The starting design was a minibinder of 65 residues, modelled against the preprotein translocase subunit SecA from Chloroflexi bacterium ADurb.Bin360. Its first helix lay across a target sheet, its strand paired with the edge of that sheet, and its opening loop rested on a target loop.

The target sequence was: MNLYLVYFGEVDPELGDLETRFIQLLAPKNGVPVGKYAILESYCADPACDCRRVMLSVVEESRPTVNLASISYAFDADDPEPGPYLDTLNPQSQYAQGLLELVTQWVLSDSAYLARLERHYALTKQAAADPTHPAYAVLRESFTDDLDEYLESPLGTQARRAISRTKIGRNAPCPCGSGKKYKVCCGRGN

The binder began as: QSSFFFGSSEERERFRRRIQRLFRRAREDVERNPEVFLRVARKNGYVVFNLSPDELAELRARLAR

Backbone model:
Amino acid sequence: MNLYLVYFGEVDPELGDLETRFIQLLAPKNGVPVGKYAILESYCADPACDCRRVMLSVVEESRPTVNLASISYAFDADDPEPGPYLDTLNPQSQYAQGLLELVTQWVLSDSAYLARLERHYALTKQAAADPTHPAYAVLRESFTDDLDEYLESPLGTQARRAISRTKIGRNAPCPCGSGKKYKVCCGRGN
Amino acid sequence: QSSFFFGSSEERERFRRRIQRLFRRAREDVERNPEVFLRVARKNGYVVFNLSPDELAELRARLAR
């Protein structure tokens, strides 16, 4: 998982299976090896946050828990930095720049796909605001953790290290592009 | 190599299984439409898939010319 967002497959497993985009490379391109890549979607689970942004995470079929790239993108034309760009607050593999280029060219160029992302964003916000939604408990769990405090503790760093060694300051700009500090935006409850 | 962050081994295993299922379902879709994806693959050297029904219909129309 990305450290600060909820994977859409946790929000709606069936739509996650049906509406996740893939690229299969038949020859190496932009330094990215031959392989099949899923473009996973994560969204901010704070129902009060109006970020209108997706974090795309790229995984390769043979290593489903290895994040190859974290790409941030905003649906909002008025966003000052809509992207797409490699998120500076999450770790990136040696393939991340090449993957950014391919996803930009072949996936984010599709207006029907962009509309799909915005719909999935809205579904995530609806689920986070609805105590009767099946995913509500998972989304609320993401808000009850003090992520900055946990990541700074020796036990949290050691026991939960499966991703980056990059730390994210509580007062750092939020990666969603809202203009708020991380701790009061996408970092709330994470 | 970067990895996703997981709070427990249960969370990691649940995520792994979801992603493996995701890739299995995508493979089944390609196998049901091999002629479409083979023609695109020969032309482009890559394939984008898990397309919507409208996107598939448009792609088929282009390939039928």

Everything said here about binding, structures and outcomes alike, was computed rather than measured. Each mutant carried one or more swaps in the binder and was compared with the template, meaning the best design up to that point.

We began with R21F+F23V+N50R, whose predicted effect on affinity was severely detrimental. In the template, binder R21 had formed a salt bridge with target D17, F23 had nestled among target residues including F22, A38 and V59, and N50 had hydrogen-bonded to the target backbone. The mutant could not be placed reliably. Shrinking such a well-surrounded ring was a plausible cause, but the three swaps could not be separated.

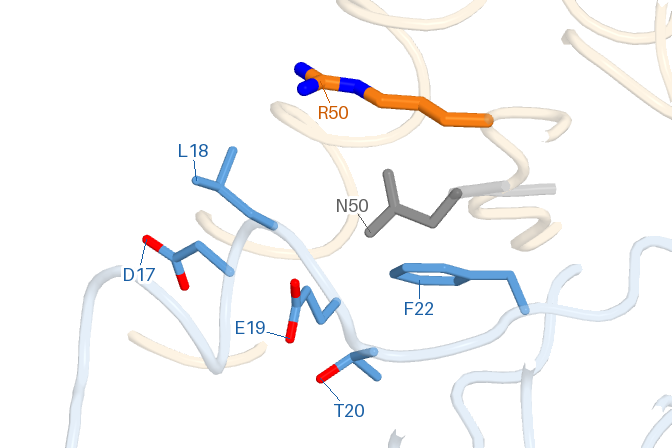
N50R laid onto the earlier pose near target D17, L18, E19, T20 and F22, with the old side chain gray, the new one orange and target residues blue. The close-ups each come from a single predicted structure, whose polar contacts are dashed; only those that persist from model to model count as bonds in the text.

For R14M, the prediction was essentially no change in affinity. Methionine gave up the salt bridge to target E10 and found no lasting partner, which suggested that this charge pair contributed little.

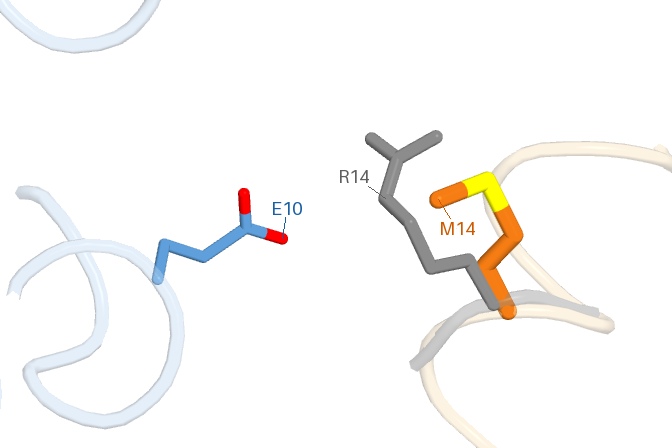
R14M beside target E10.

Against the target, the V47L form was predicted to perform far better than the template. Both residues made a backbone hydrogen bond with target Q24, but leucine also packed against it. Its extra reach presumably added side-chain contact on top of the strand pairing. This mutant became the template.

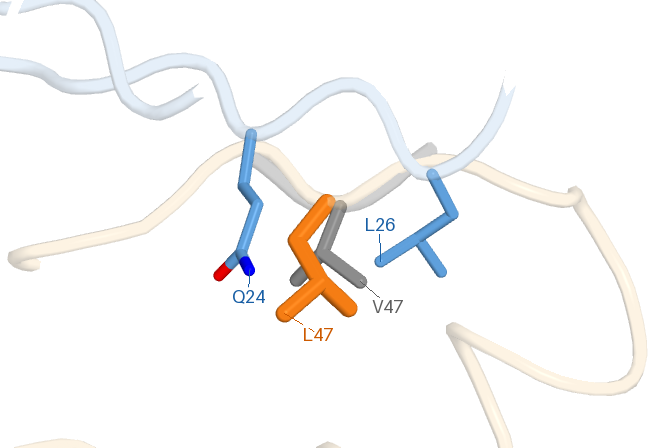
V47L with target Q24 and L26.

Q20E+L47Q+F49M greatly destabilized the modelled complex. Binder position 20 still only grazed target P64, and the strand held its backbone bonds. Polar Q47, however, lost the packing on target Q24, while flexible M49 replaced a ring against target F22. Losing leucine was a likely contributor, although it was not tested separately.

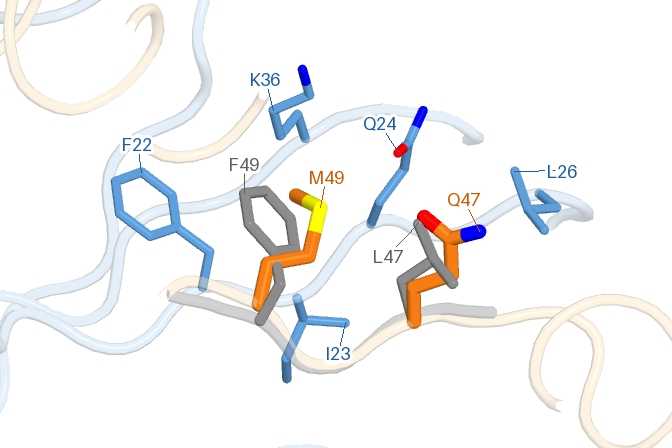
F49M and L47Q with target F22, I23, Q24, L26 and K36.

From F5P, no real effect on affinity was expected. In the opening loop, proline rested against target M1, which phenylalanine had only brushed, so the large ring appeared dispensable. The template stayed as it was.

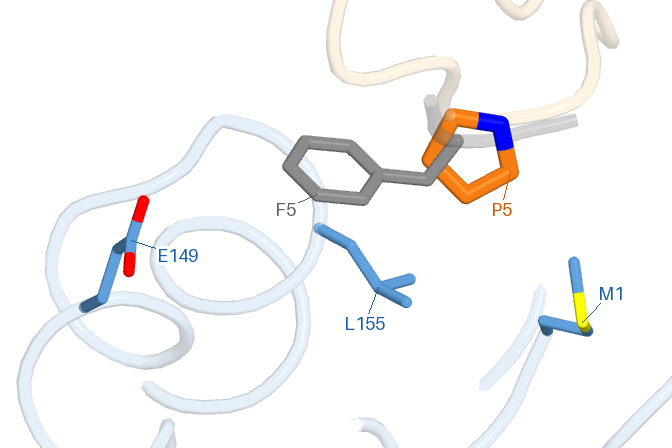
F5P with target M1, E149 and L155.

Next door, F4H brought a predicted loss of affinity. Phenylalanine had packed among target S57, V59 and T65 through N67, with a backbone bond to T65. Histidine left that site and merely skimmed target S142, while binder F6 and R12 lost hold of target T65. The hydrophobic ring seemed to anchor the loop in a way that a smaller, more polar one could not.

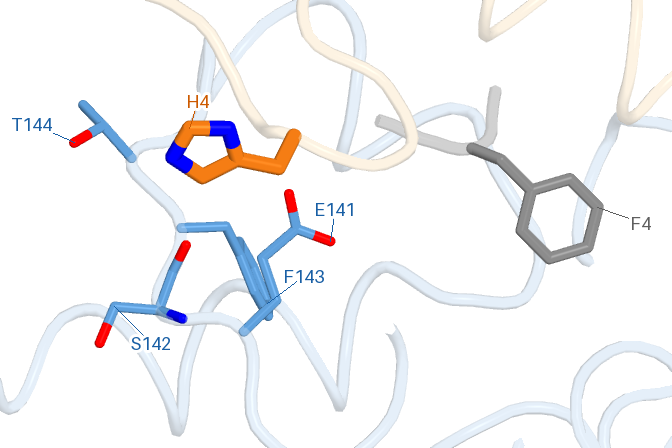
F4H, with the old binder laid onto the new pose, near target E141, S142, F143 and T144.

The E58R form was computed to bind on a par with the template. On the third helix, glutamate had lacked a steady partner and arginine scarcely reached target A112, so reversing the charge probably had little to act on.

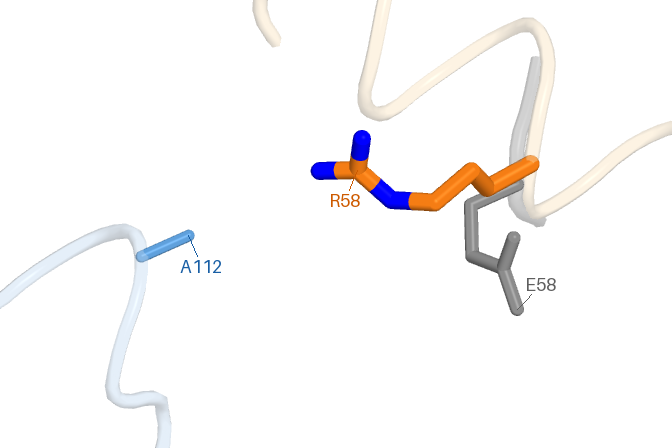
E58R near target A112.

G7R left the predicted stability of the complex about unchanged. Where the loop glycine had made no lasting contact, arginine formed salt bridges with target E141 and D146. Such pairs compete with water and restrict a flexible side chain, which may have cancelled their benefit. The template was retained.

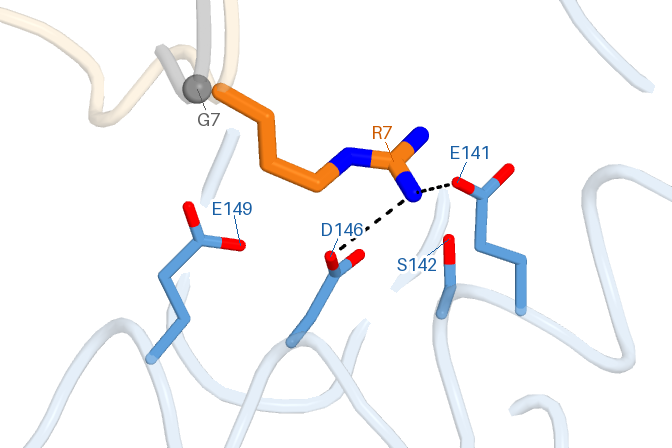
G7R with target E141, S142, D146 and E149.

The expected effect of S3E+F5P+G7R on affinity was beneficial. Serine had only skirted the target loop, whereas E3 hydrogen-bonded to target T65 and packed against it. P5 lightly touched target M1, and R7 paired with target D145 and D146. Since the latter two swaps had been neutral singly, S3E was a tempting explanation, but it might have needed their company. All three joined L47 in the new template.

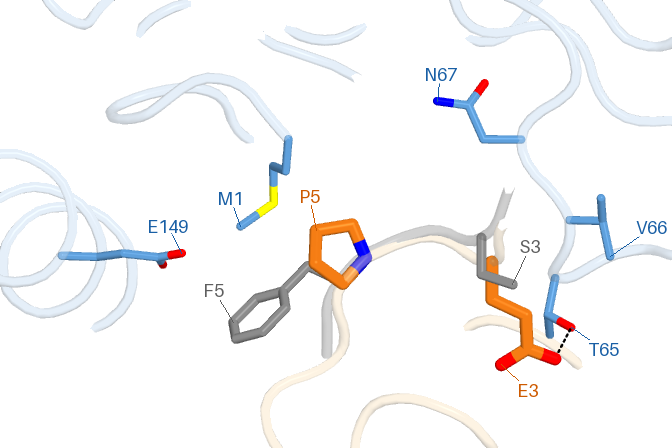
S3E and F5P with target M1, T65, V66, N67 and E149.

For E55R, the computed result was a loss of affinity. This glutamate on the third helix had bridged to target R21 and R116, despite lying near the like charge of target D110. Arginine paired with that aspartate but surrendered both original bridges, apparently a poor exchange.

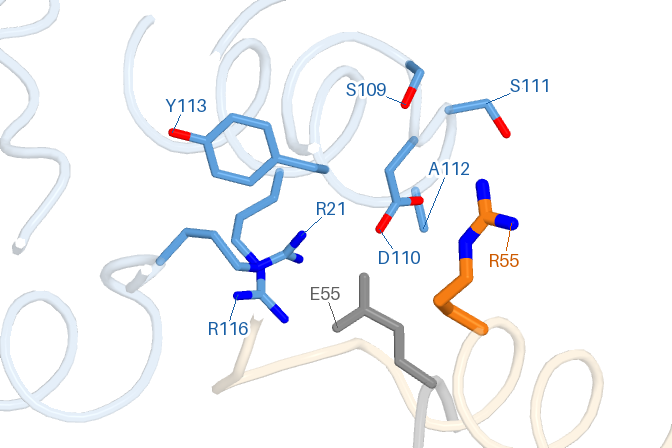
E55R among target residues including R21, D110, A112 and R116.

Against the target, the F49T form was predicted to roughly match the template, and it was not kept. Threonine lost the packing on target F22 and Q24 but preserved the backbone bond to F22. Backbone pairing, which suits a strand-favoring residue like threonine, perhaps mattered more here than the ring.

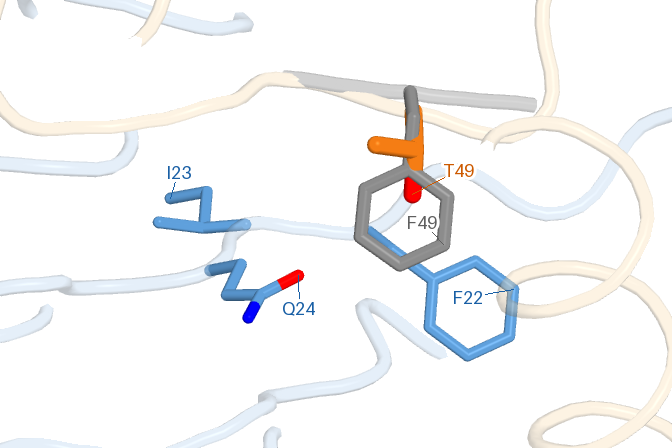
F49T with target F22, I23 and Q24.

A26L+V30I+L51T destabilized the modelled complex. On the first helix, L26 kept alanine's contact with target F22 and added target K36, while I30 came just within reach of target Q24 and K36. Beyond the strand, T51 lost leucine's packing on target R21. Binder R7 and R25 also shed salt bridges. Added bulk might have disturbed how the helix sat, but this mutant alone could not assign blame.

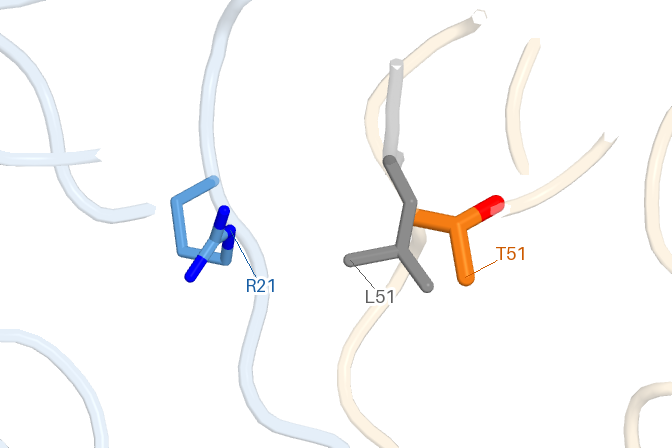
L51T near target R21.

Q20L had no appreciable effect on predicted affinity. Leucine settled against target P64, which glutamine had hardly reached, but binder R16 lost its contact with the same proline. One contact seemed simply to have replaced another.

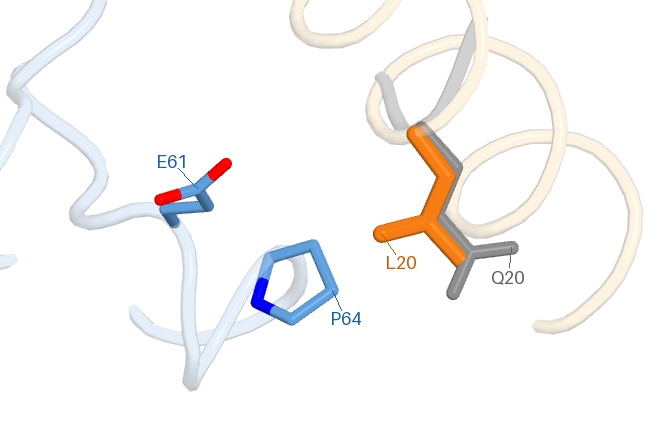
Q20L with target E61 and P64.

With A41L, the prediction was reduced affinity. The larger side chain on the second helix turned a glancing touch on target L26 into real packing, yet binder L47 no longer packed against target Q24. The new leucine may have displaced a more valuable contact than it supplied.

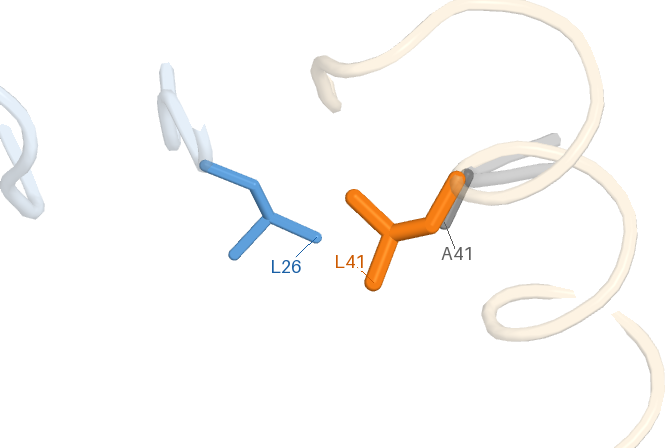
A41L beside target L26.

The D54E form was expected to perform about as well as the template. Neither acid on the third helix engaged the target steadily, so one extra methylene presumably made little difference.

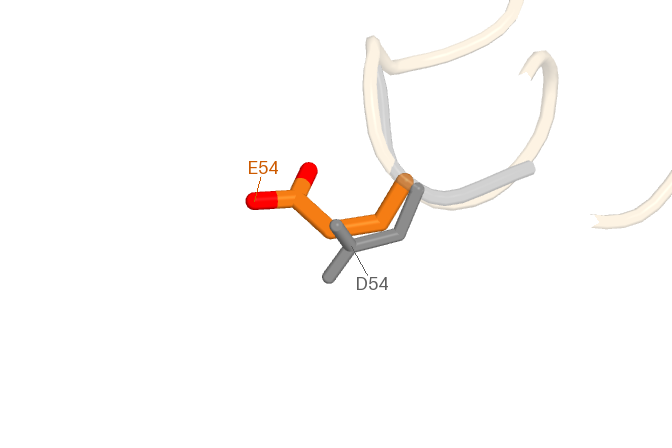
D54E, with no target residue close enough to be drawn.

L22K made the computed complex less stable. Leucine on the first helix had lain against target D17, T20 and F22. Lysine gained a salt bridge to target D17 and hydrogen bonds to target G16 and T20, but left the aromatic ring, and binder R18 and I19 lost contacts too. The new polar bonds probably failed to repay the cost of putting a charge into a partly hydrophobic site.

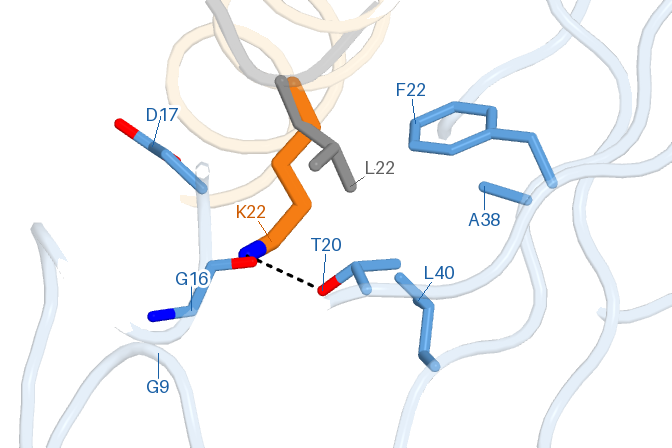
L22K among target residues including G16, D17, T20, F22 and L40.

On its own, L51T had a beneficial effect on predicted affinity. Leucine's packing on target R21 gave way to hydrogen bonds with the backbone of target D17 and L18. Binder N50 gained packing on target L18 and E19, and V48 on target W106. The small polar residue apparently let the loop settle differently, and this mutant became the template. In hindsight, the earlier triple had probably suffered from A26L, V30I or both, in whose company threonine had not formed these bonds.

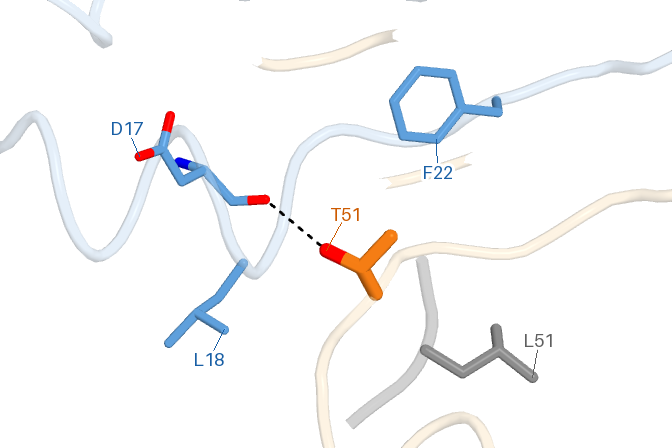
L51T, with the old binder laid onto the new pose, near target D17, L18 and F22.

For S9G, predicted affinity stayed about the same. Neither residue, early in the first helix, held on to the target, and a new contact between binder R7 and target S142 brought no evident advantage.

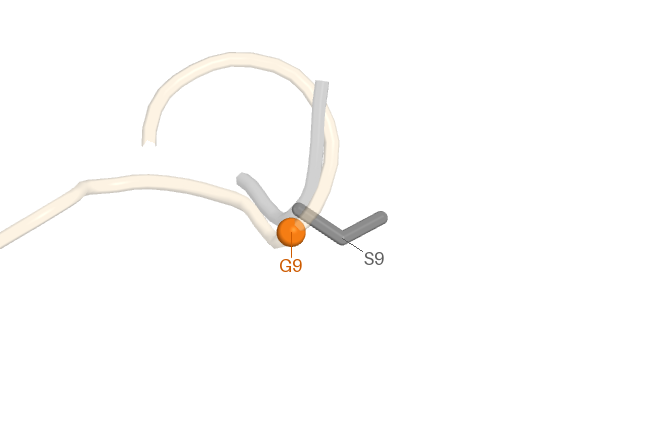
S9G, with no target residue near enough to be shown.

The best design overall therefore carried S3E+F5P+G7R+V47L+L51T. Its interface was modelled with confidence, and it was predicted to bind far better than the starting design.

Its sequence was: QSEFPFRSSEERERFRRRIQRLFRRAREDVERNPEVFLRVARKNGYLVFNTSPDELAELRARLAR

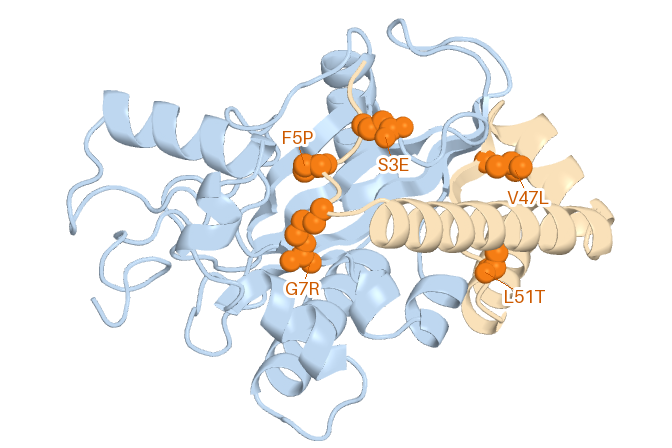
The whole final complex, with the target pale blue, the binder pale orange and the side chains that differ from the start as orange spheres.

So what did this target want from a binder? The predictions favored hydrophobic side chains at three binder positions: phenylalanine at 4 against target V59 and the adjoining loop, leucine at 22 beside target F22, and above all leucine at 47 against target Q24. Binder F23 looked like another anchor, although it was never changed alone. Among polar residues, they favored threonine at 51 to meet the target backbone, glutamate at 55 facing target R21, and glutamate at 3 on target T65, the last only as tested alongside P5 and R7. Position 49 tolerated threonine with its strand pairing intact.

The predictions argued against making the hydrophobic anchors polar, reversing the charge at 55, or adding bulk at 41 and possibly at 26 or 30. Single swaps around the rim of the interface made little difference to expected binding, even when they made or broke a salt bridge.